Designing a minibinder against barstar

The target was barstar from Actinomadura coerulea, a protein named for inhibiting the ribonuclease barnase. The sequence used may be one domain of it.

Target sequence: MTSPPHWLTLTSDPVPGAVDGHACRTRAAFFHEAARALDLPDYFGHNWDALLDCLRDLDQPALTVARADELLAEEDPRDLAILLEILAEREVPTTFAAAPERMPVLRTRLAAALP

Starting sequence of the 94-residue minibinder: MRRLEEIFEEEFEEAMRKFSDVIRRTLDDPEEVERFRELARKSAEESFERFKRRNRGRLSEEELEEALREFFKSNGDHIVRKFLFIYRLLKARQ

The two are predicted to dock like this:
């Protein structure tokens, strides 16, 4: 696998205060957790375009996900690809954390979802 | 393709109608209402273009139409509520 894009960091270190990928295995759960973690406004519409719109308006947004190997794991792989596209468009500093033994799963999913 | 644009127009107008009373109460000036509508439409059009790009070639035409209606239900509300929120903040400063 080539190097991840510059806005994305992969780590096996503990990441306090992160969105828990285990709690975000579905799209709906991710939107709820992201709204809390990013302090998204009350009008957030819980869809991908709404997320992009909100990230555009935030001052220096950043996203950290623990157990990122489980993020959106119950959804079509296209959902992860859309999330990465949104993060890339705004170059949102993003950290995906996973246990060392789960890192290969995460890297495989990212390789399939990134262009 | 022309059918998706017709659905977009219908859903946008429905969203504007759904919030028409709140829009009138929040915006005192007909010119502000017109500008609100123009901004909301531009934002909705950007979302519509992204929707078309992400779903083209993956669904039947009828599945696309259904997906668009579902998509716009949440996205239309988001757009209108965002601009209402912004206008309320601006008025609170006055």
């Amino acid at each position: 696998m080539t190097s991840p894009p510059h806005w994305l960091t992969l780590t096996s270190d503990p990441v306090p205060g992160a969105v828990d990928g285990h709690a975000c295995r579905t799209r709906a759960a991710f939107f709820h957790e992201a709204a809390r973690a990013l302090d998204l406004p009350d009008y957030f519409g819980h869809n991908w375009d709404a997320l992009l719109d909100c990230l555009r308006d935030l001052d220096q947004p950043a996203l950290t996900v623990a157990r990122a190997d489980e993020l959106l794991a119950e959804e079509d792989p296209r959902d992860l690809a859309i999330l990465l596209e949104i993060l890339a468009e705004r170059e949102v500093p993003t950290t995906f954390a996973a246990a060392p033994e789960r890192m290969p799963v995460l890297r495989t999913r990212l390789a399939a979802a990134l262009p | 393709m022309r059918r998706l644009e017709e659905i977009f127009e219908e859903e946008f107008e429905e969203a504007m109608r759904k919030f028409s009373d709140v829009i009138r109460r929040t915006l005192d000036d007909p010119e502000e209402v017109e500008r609100f509508r123009e901004l909301a439409r531009k934002s909705a059009e950007e979302s519509f273009e992204r929707f078309k790009r992400r779903n083209r070639g993956r669904l039947s035409e009828e599945e696309l139409e259904e997906a668009l209606r579902e998509f716009f239900k949440s996205n239309g509300d988001h757009i209108v509520r965002k601009f209402l929120f912004i206008y309320r903040l601006l008025k609170a400063r006055q």

The site on the target comprised a loop running from D42 to N47, a mostly helical, acidic stretch from D49 to D57, and the helical residues R78, I82 and E85. The binder faced it with helices 2 and 3 and the loop between them. All structures and binding outcomes here came from computational prediction, not from measurement. Every substitution was made in the binder, and each design was compared with its parent, the best design up to that point.

1. H78N, in helix 3, made predicted binding far weaker. The histidine had hydrogen-bonded to the target's D53 and to the backbone of Y43 and G45, while nestling against Y43, F44, G45 and A50. With asparagine, the complex could not be modelled with confidence. Asparagine can also hydrogen-bond, but it is shorter and has no ring, so it probably could not both fill this niche and reach those partners.

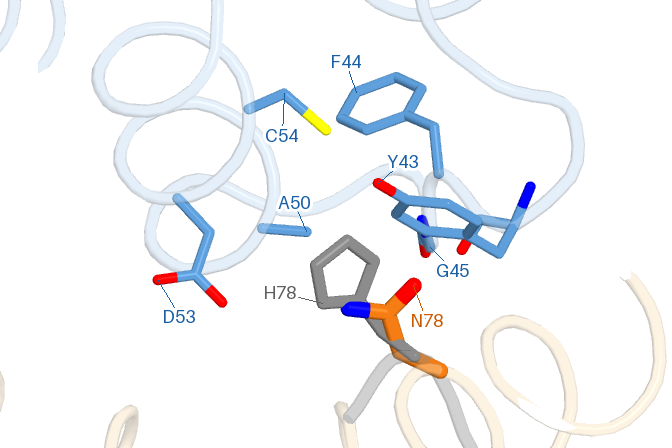
H78N beside target Y43, F44, G45, A50 and D53, with the old side chain in gray, the new one in orange and target residues in blue. The close-ups each come from a single predicted structure, whose polar contacts are dashed; the text goes by what most predictions agree on, which may be fewer bonds.

2. F85M, further along helix 3, left predicted binding about the same. Methionine lay against the target's Y43 as phenylalanine had, suggesting that this contact did not require an aromatic ring. The parent was kept.

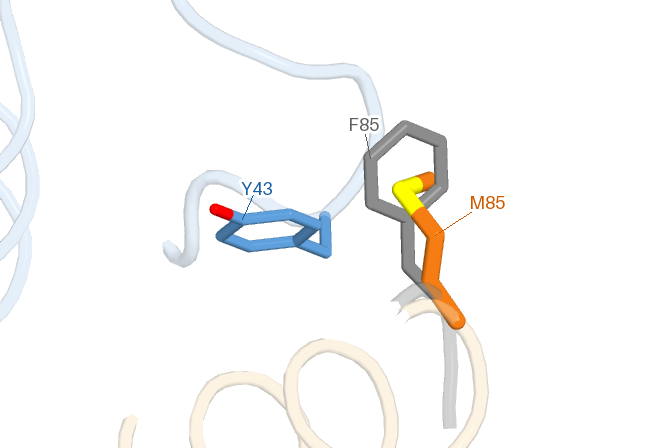
F85M with target Y43.

3. R50Y, in helix 2, was far inferior by the score. The arginine had formed a salt bridge with the target's D49 and touched L52, although it also sat near the positive R56. The variant had no dependable placement. A rigid, neutral ring was probably a poor replacement for a flexible, positive partner to D49.

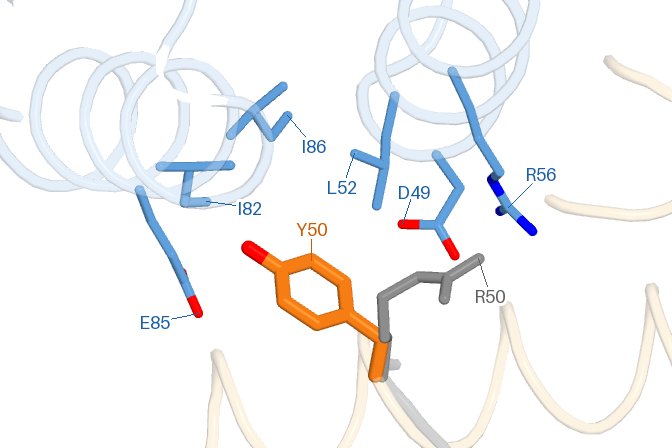
R50Y overlaid on the parent's pose, with target D49, L52 and R56.

4. E46I, S47N and R50A in helix 2, with N75A in helix 3, gave much weaker predicted binding. The binder's S47 and R50 had both engaged the target's D49, by a hydrogen bond and a salt bridge, whereas E46 and N75 had only grazed the target. No reliable complex emerged. Disturbing two partners of D49 was a plausible cause, but the four effects could not be separated.

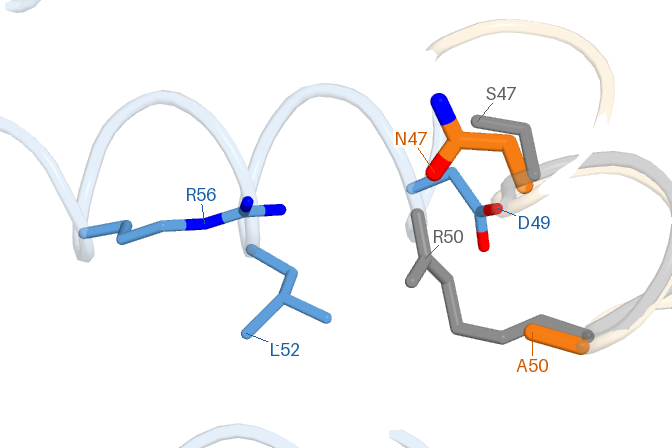
R50A and S47N overlaid on the parent's pose, with target D49, L52 and R56.

5. With K82L, in helix 3, predicted binding became far weaker. The lysine had rested on the target's Y43 and formed salt bridges with D53 and D57. Leucine offers hydrocarbon for packing but no charge for the two aspartates, which may explain why the binder could no longer be placed with confidence.

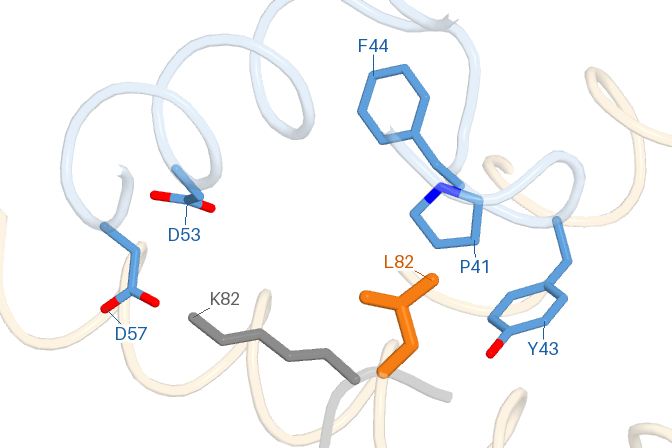
K82L with target Y43, D53 and D57.

6. F85H was superior by the score and became the parent. Histidine kept the contact with the target's Y43, and the binder's S74 gained a hydrogen bond to the backbone of target G45. Since methionine had made no difference here, a smaller, more polar ring may have let helix 3 settle better against the target loop.

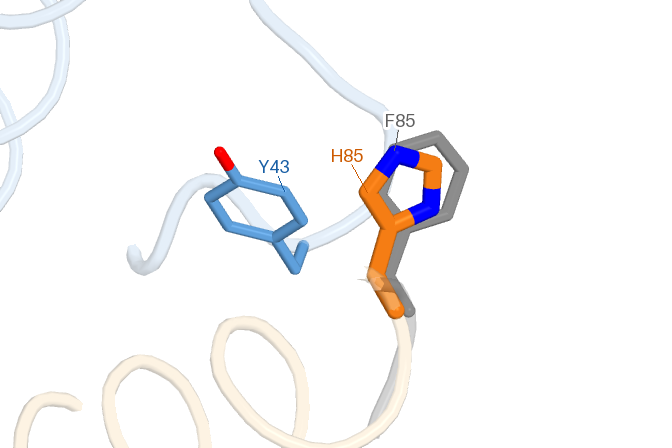
F85H with target Y43.

7. S43L, in helix 2, produced far weaker predicted binding. The serine had made no lasting contact with the target, and the leucine variant's position was uncertain. The contacts did not explain the loss.

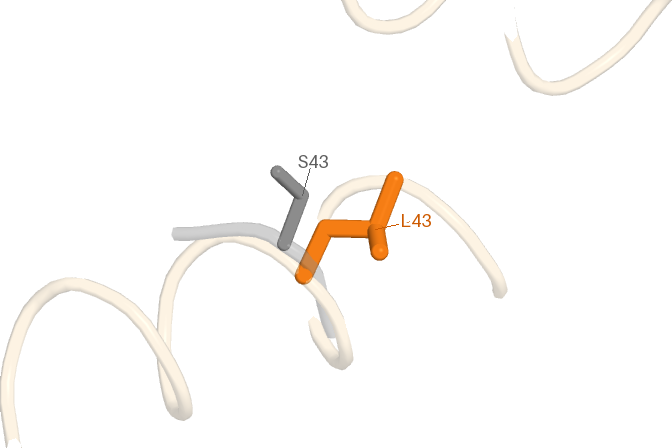
S43L overlaid on the parent's pose, with no target residue near enough to draw.

8. F71E, in helix 3, made predicted binding far stronger and was carried forward. Phenylalanine had leaned on the target's D49, whereas glutamate lay against N47 and hydrogen-bonded to the D49 backbone. An acid beside an aspartate looks unpromising, but a carboxylate can accept a hydrogen bond from a backbone NH, which a phenyl ring cannot do well. Elsewhere, the binder's H78 picked up packing on target F44, R58 was no longer close to the like-charged target R78, and R53 lost its salt bridge to target E85. The gain may therefore have reflected a wider adjustment of the interface.

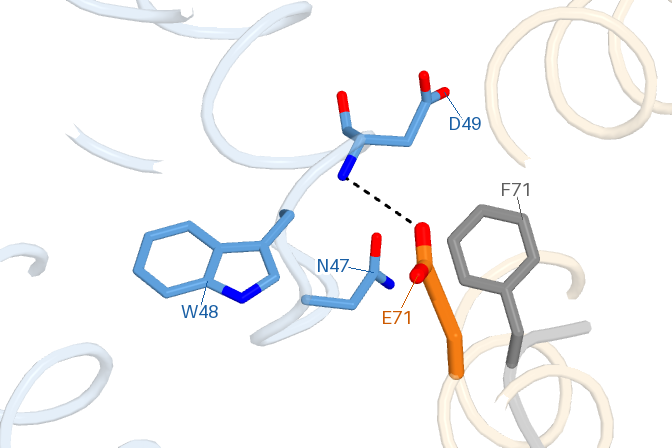
F71E with target N47, W48 and D49.

9. L27I, E71Y, R81K and F83Y together were inferior by the score. Binder positions 27 and 83 stayed off the interface, and K81 touched the target's Y43 as arginine had. Tyrosine at 71 packed on and hydrogen-bonded to target D49, replacing glutamate's contacts with N47 and the D49 backbone. The binder's R50 gained packing on D49, but S47 lost its hydrogen bond there, H78 lost contact with target F44, and R58 again approached target R78. This resembled a partial reversal of design 8, though E71Y was not tested alone.

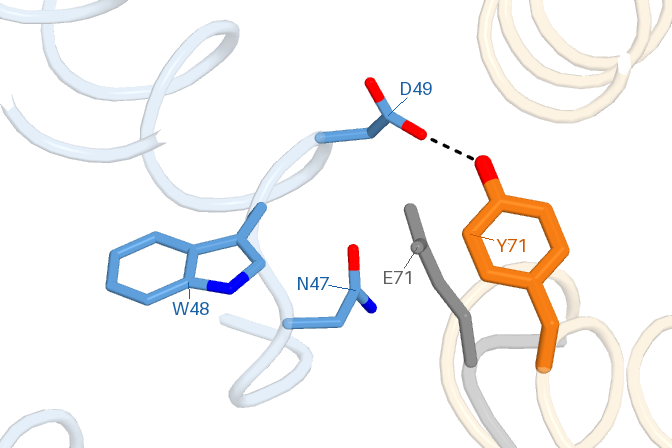
E71Y with target N47, W48 and D49.

10. S43L, now in the parent carrying E71, left predicted binding much weaker. Neither serine nor leucine held a contact with the target. However, the binder's E71 lost its hold on target N47 and the D49 backbone, and R58 came near the like-charged target R78. The larger side chain seemed to act indirectly, perhaps by shifting the helices.

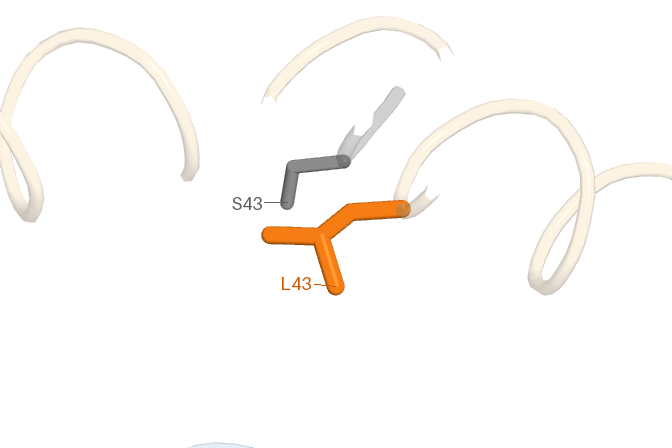
S43L, with no target residue near enough to draw.

11. R54Q, in helix 2, proved far inferior by the score. In the parent, the arginine had formed a salt bridge with the target's D49 and lain against I82. Glutamine is shorter and neutral, so it probably could not serve both the acidic and the hydrophobic partner. The prediction gave no trustworthy binding mode.

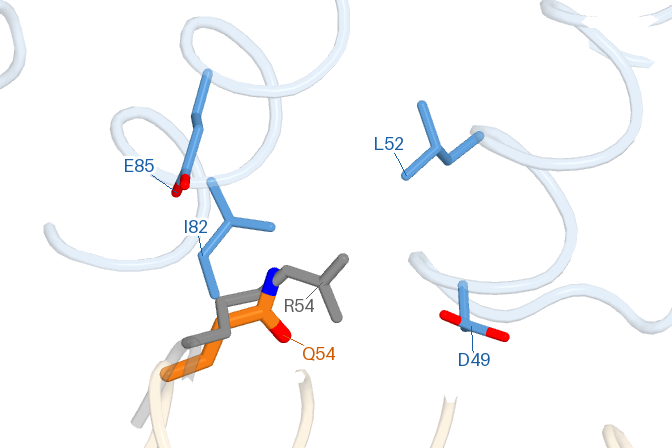
R54Q with target D49, L52, I82 and E85.

12. E14R in helix 1, R35E and R53I in helix 2, and R58Y in the following loop gave stronger predicted binding, and all four entered the parent. The first three positions had no stable target contact before or after. Tyrosine at 58 kept arginine's packing on the target's R78 but gave up a salt bridge with E85. The binder's R54 gained a backbone hydrogen bond with target R78, and N75 settled against target N47. A neutral ring may suit an arginine neighbor better than another positive charge, but no single substitution could be credited.

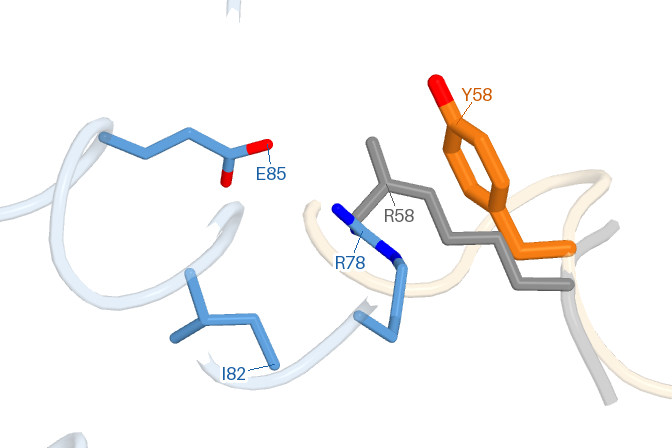
R58Y with target R78, I82 and E85.

13. S43L, in this new parent, was inferior by the score. Leucine just brushed the target's D53, and the binder's S47 gained packing on D49, but E71 again lost contact with target N47. Leucine had now fared worse in three backgrounds, suggesting that a small or polar residue here helped preserve contacts elsewhere.

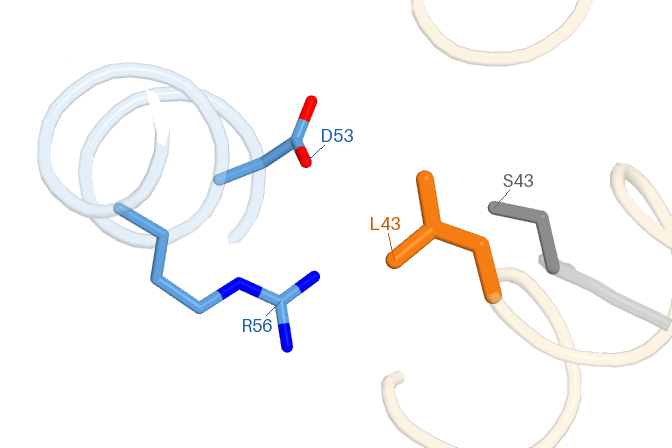
S43L with target D53 and R56.

14. V33L, in helix 2, made no appreciable difference to predicted binding. Neither side chain engaged the target, consistent with a conservative change away from the interface. The parent stayed as it was.

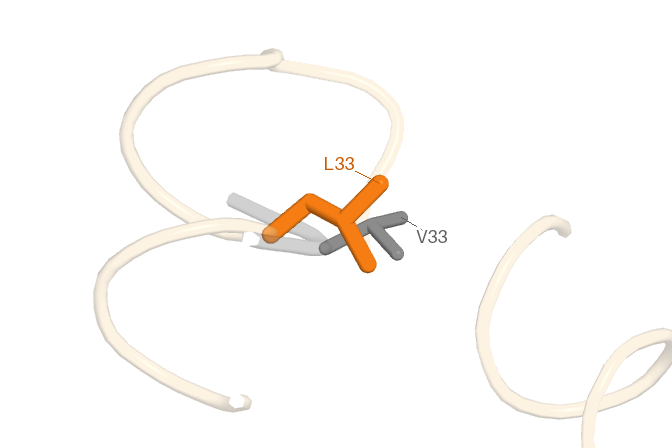
V33L, with no target residue near enough to draw.

15. E70Y, E71L, H78S and H85W, all in helix 3, made predicted binding far weaker. E70 had been off the interface, but E71 had touched the target's N47, H85 had touched Y43, and H78 had linked the target loop to D53. No confident arrangement was found. Design 1 made the loss of H78 a likely contributor, although the others could also have mattered.

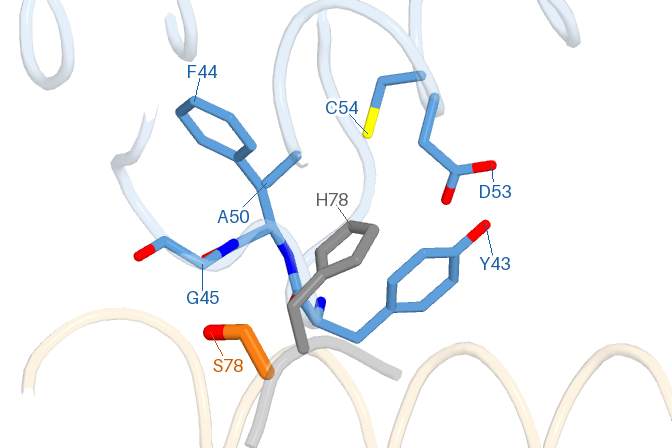
H78S overlaid on the parent's pose, with target Y43, F44, G45, A50 and D53.

16. N75I, in helix 3, led to weaker predicted binding. Asparagine had lain against the target's N47, whereas isoleucine touched D49. The binder's E71 also lost N47, and S74 lost its hydrogen bond to the backbone of target G45. A branched hydrophobic residue apparently unsettled this polar cluster.

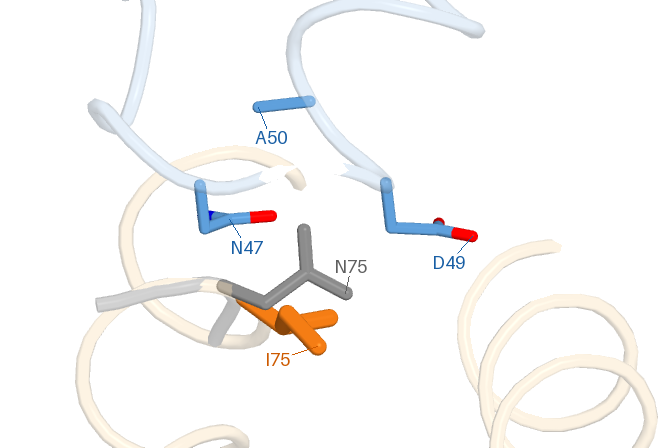
N75I with target N47, D49 and A50.

17. R54H, Y58M, E71S and K82A came out far inferior by the score. The original residues had spanned the site, with R54 on the target's R78 and I82, Y58 on R78, E71 on N47, and K82 on Y43, D53 and D57. The variant could not be positioned reliably. Single substitutions at 54 and 82 had each been very costly, so either could have contributed.

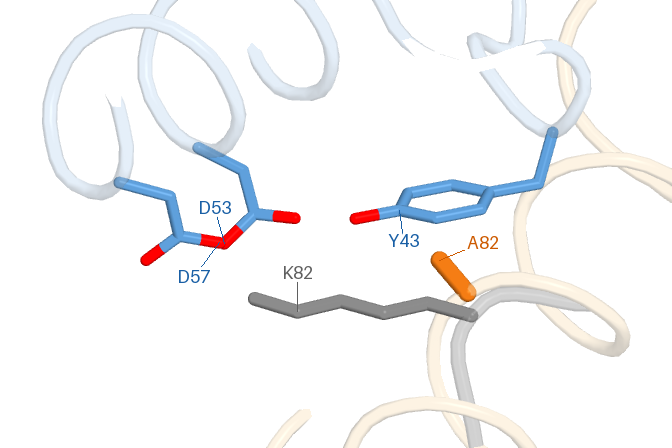
K82A overlaid on the parent's pose, with target Y43, D53 and D57.

18. Y58H, E71D, R81F and K82M yielded much weaker predicted binding. Besides altering the residues facing the target's R78 and N47, this set removed two positive charges from helix 3. R81 had hydrogen-bonded to the backbone of target D42 and packed on Y43, while K82 had paired with D53 and D57. The modelled complex was uncertain, plausibly because hydrophobic replacements could not make those polar bonds.

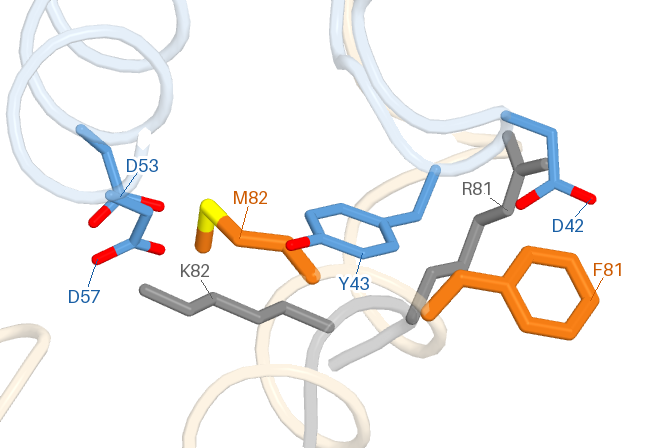
K82M and R81F overlaid on the parent's pose, with target D42, Y43, D53 and D57.

19. With R50Q, Y58H, E71L and K82M, predicted binding was far weaker. The binder's R50 and K82 had supplied salt bridges to target D49, D53 and D57, while Y58 and E71 had rested on target R78 and N47. No convincing placement remained. Losing both charges fitted designs 3 and 5, though the individual effects were unresolved.

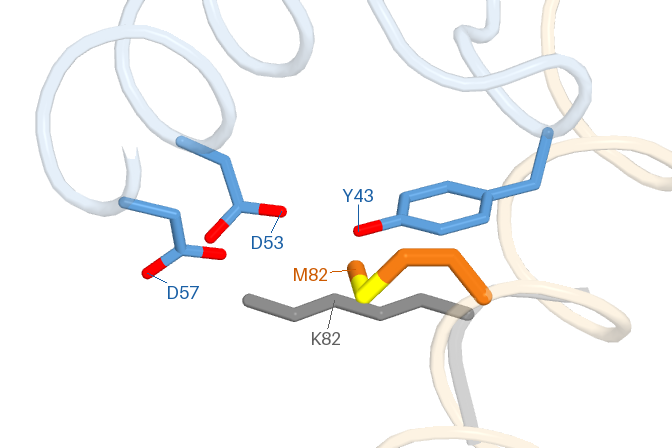
K82M overlaid on the parent's pose, with target Y43, D53 and D57.

The best overall was design 12, which carried E14R, R35E, R53I, R58Y, F71E and F85H. Its interface was modelled with confidence, and its predicted binding was far stronger than that of the starting design.

Final sequence: MRRLEEIFEEEFERAMRKFSDVIRRTLDDPEEVEEFRELARKSAEESFERFKIRNRGYLSEEELEEALREEFKSNGDHIVRKFLHIYRLLKARQ

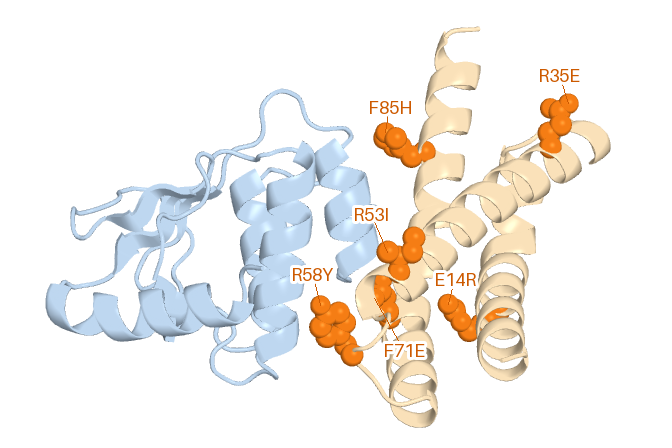
The final complex, with the target in pale blue, the binder in pale orange and side chains that differ from the start as orange spheres.

The predictions favored a binder that combined close packing on the target's loop with positive charges facing its aspartates. On helix 3, they favored histidine at 78 to fit the loop and hydrogen-bond to its backbone and D53, and lysine at 82 to pair with D53 and D57. Around the target's N47, they favored a polar cluster of E71, S74 and N75. Target Y43 was also covered by the binder's R81 and by position 85, where histidine did better than phenylalanine or methionine.

On helix 2, the predictions favored arginine at 50, which joined S47 in engaging target D49, and arginine at 54, which lay against target I82 and R78. Tyrosine at 58 was compatible with target R78, although its own benefit was not isolated. The changes to avoid, by these predictions, were neutralizing binder positions 50, 54 or 82, shrinking H78, placing large hydrophobic residues at 71 or 75, and putting leucine at 43, even though the serine there made no steady contact with the target.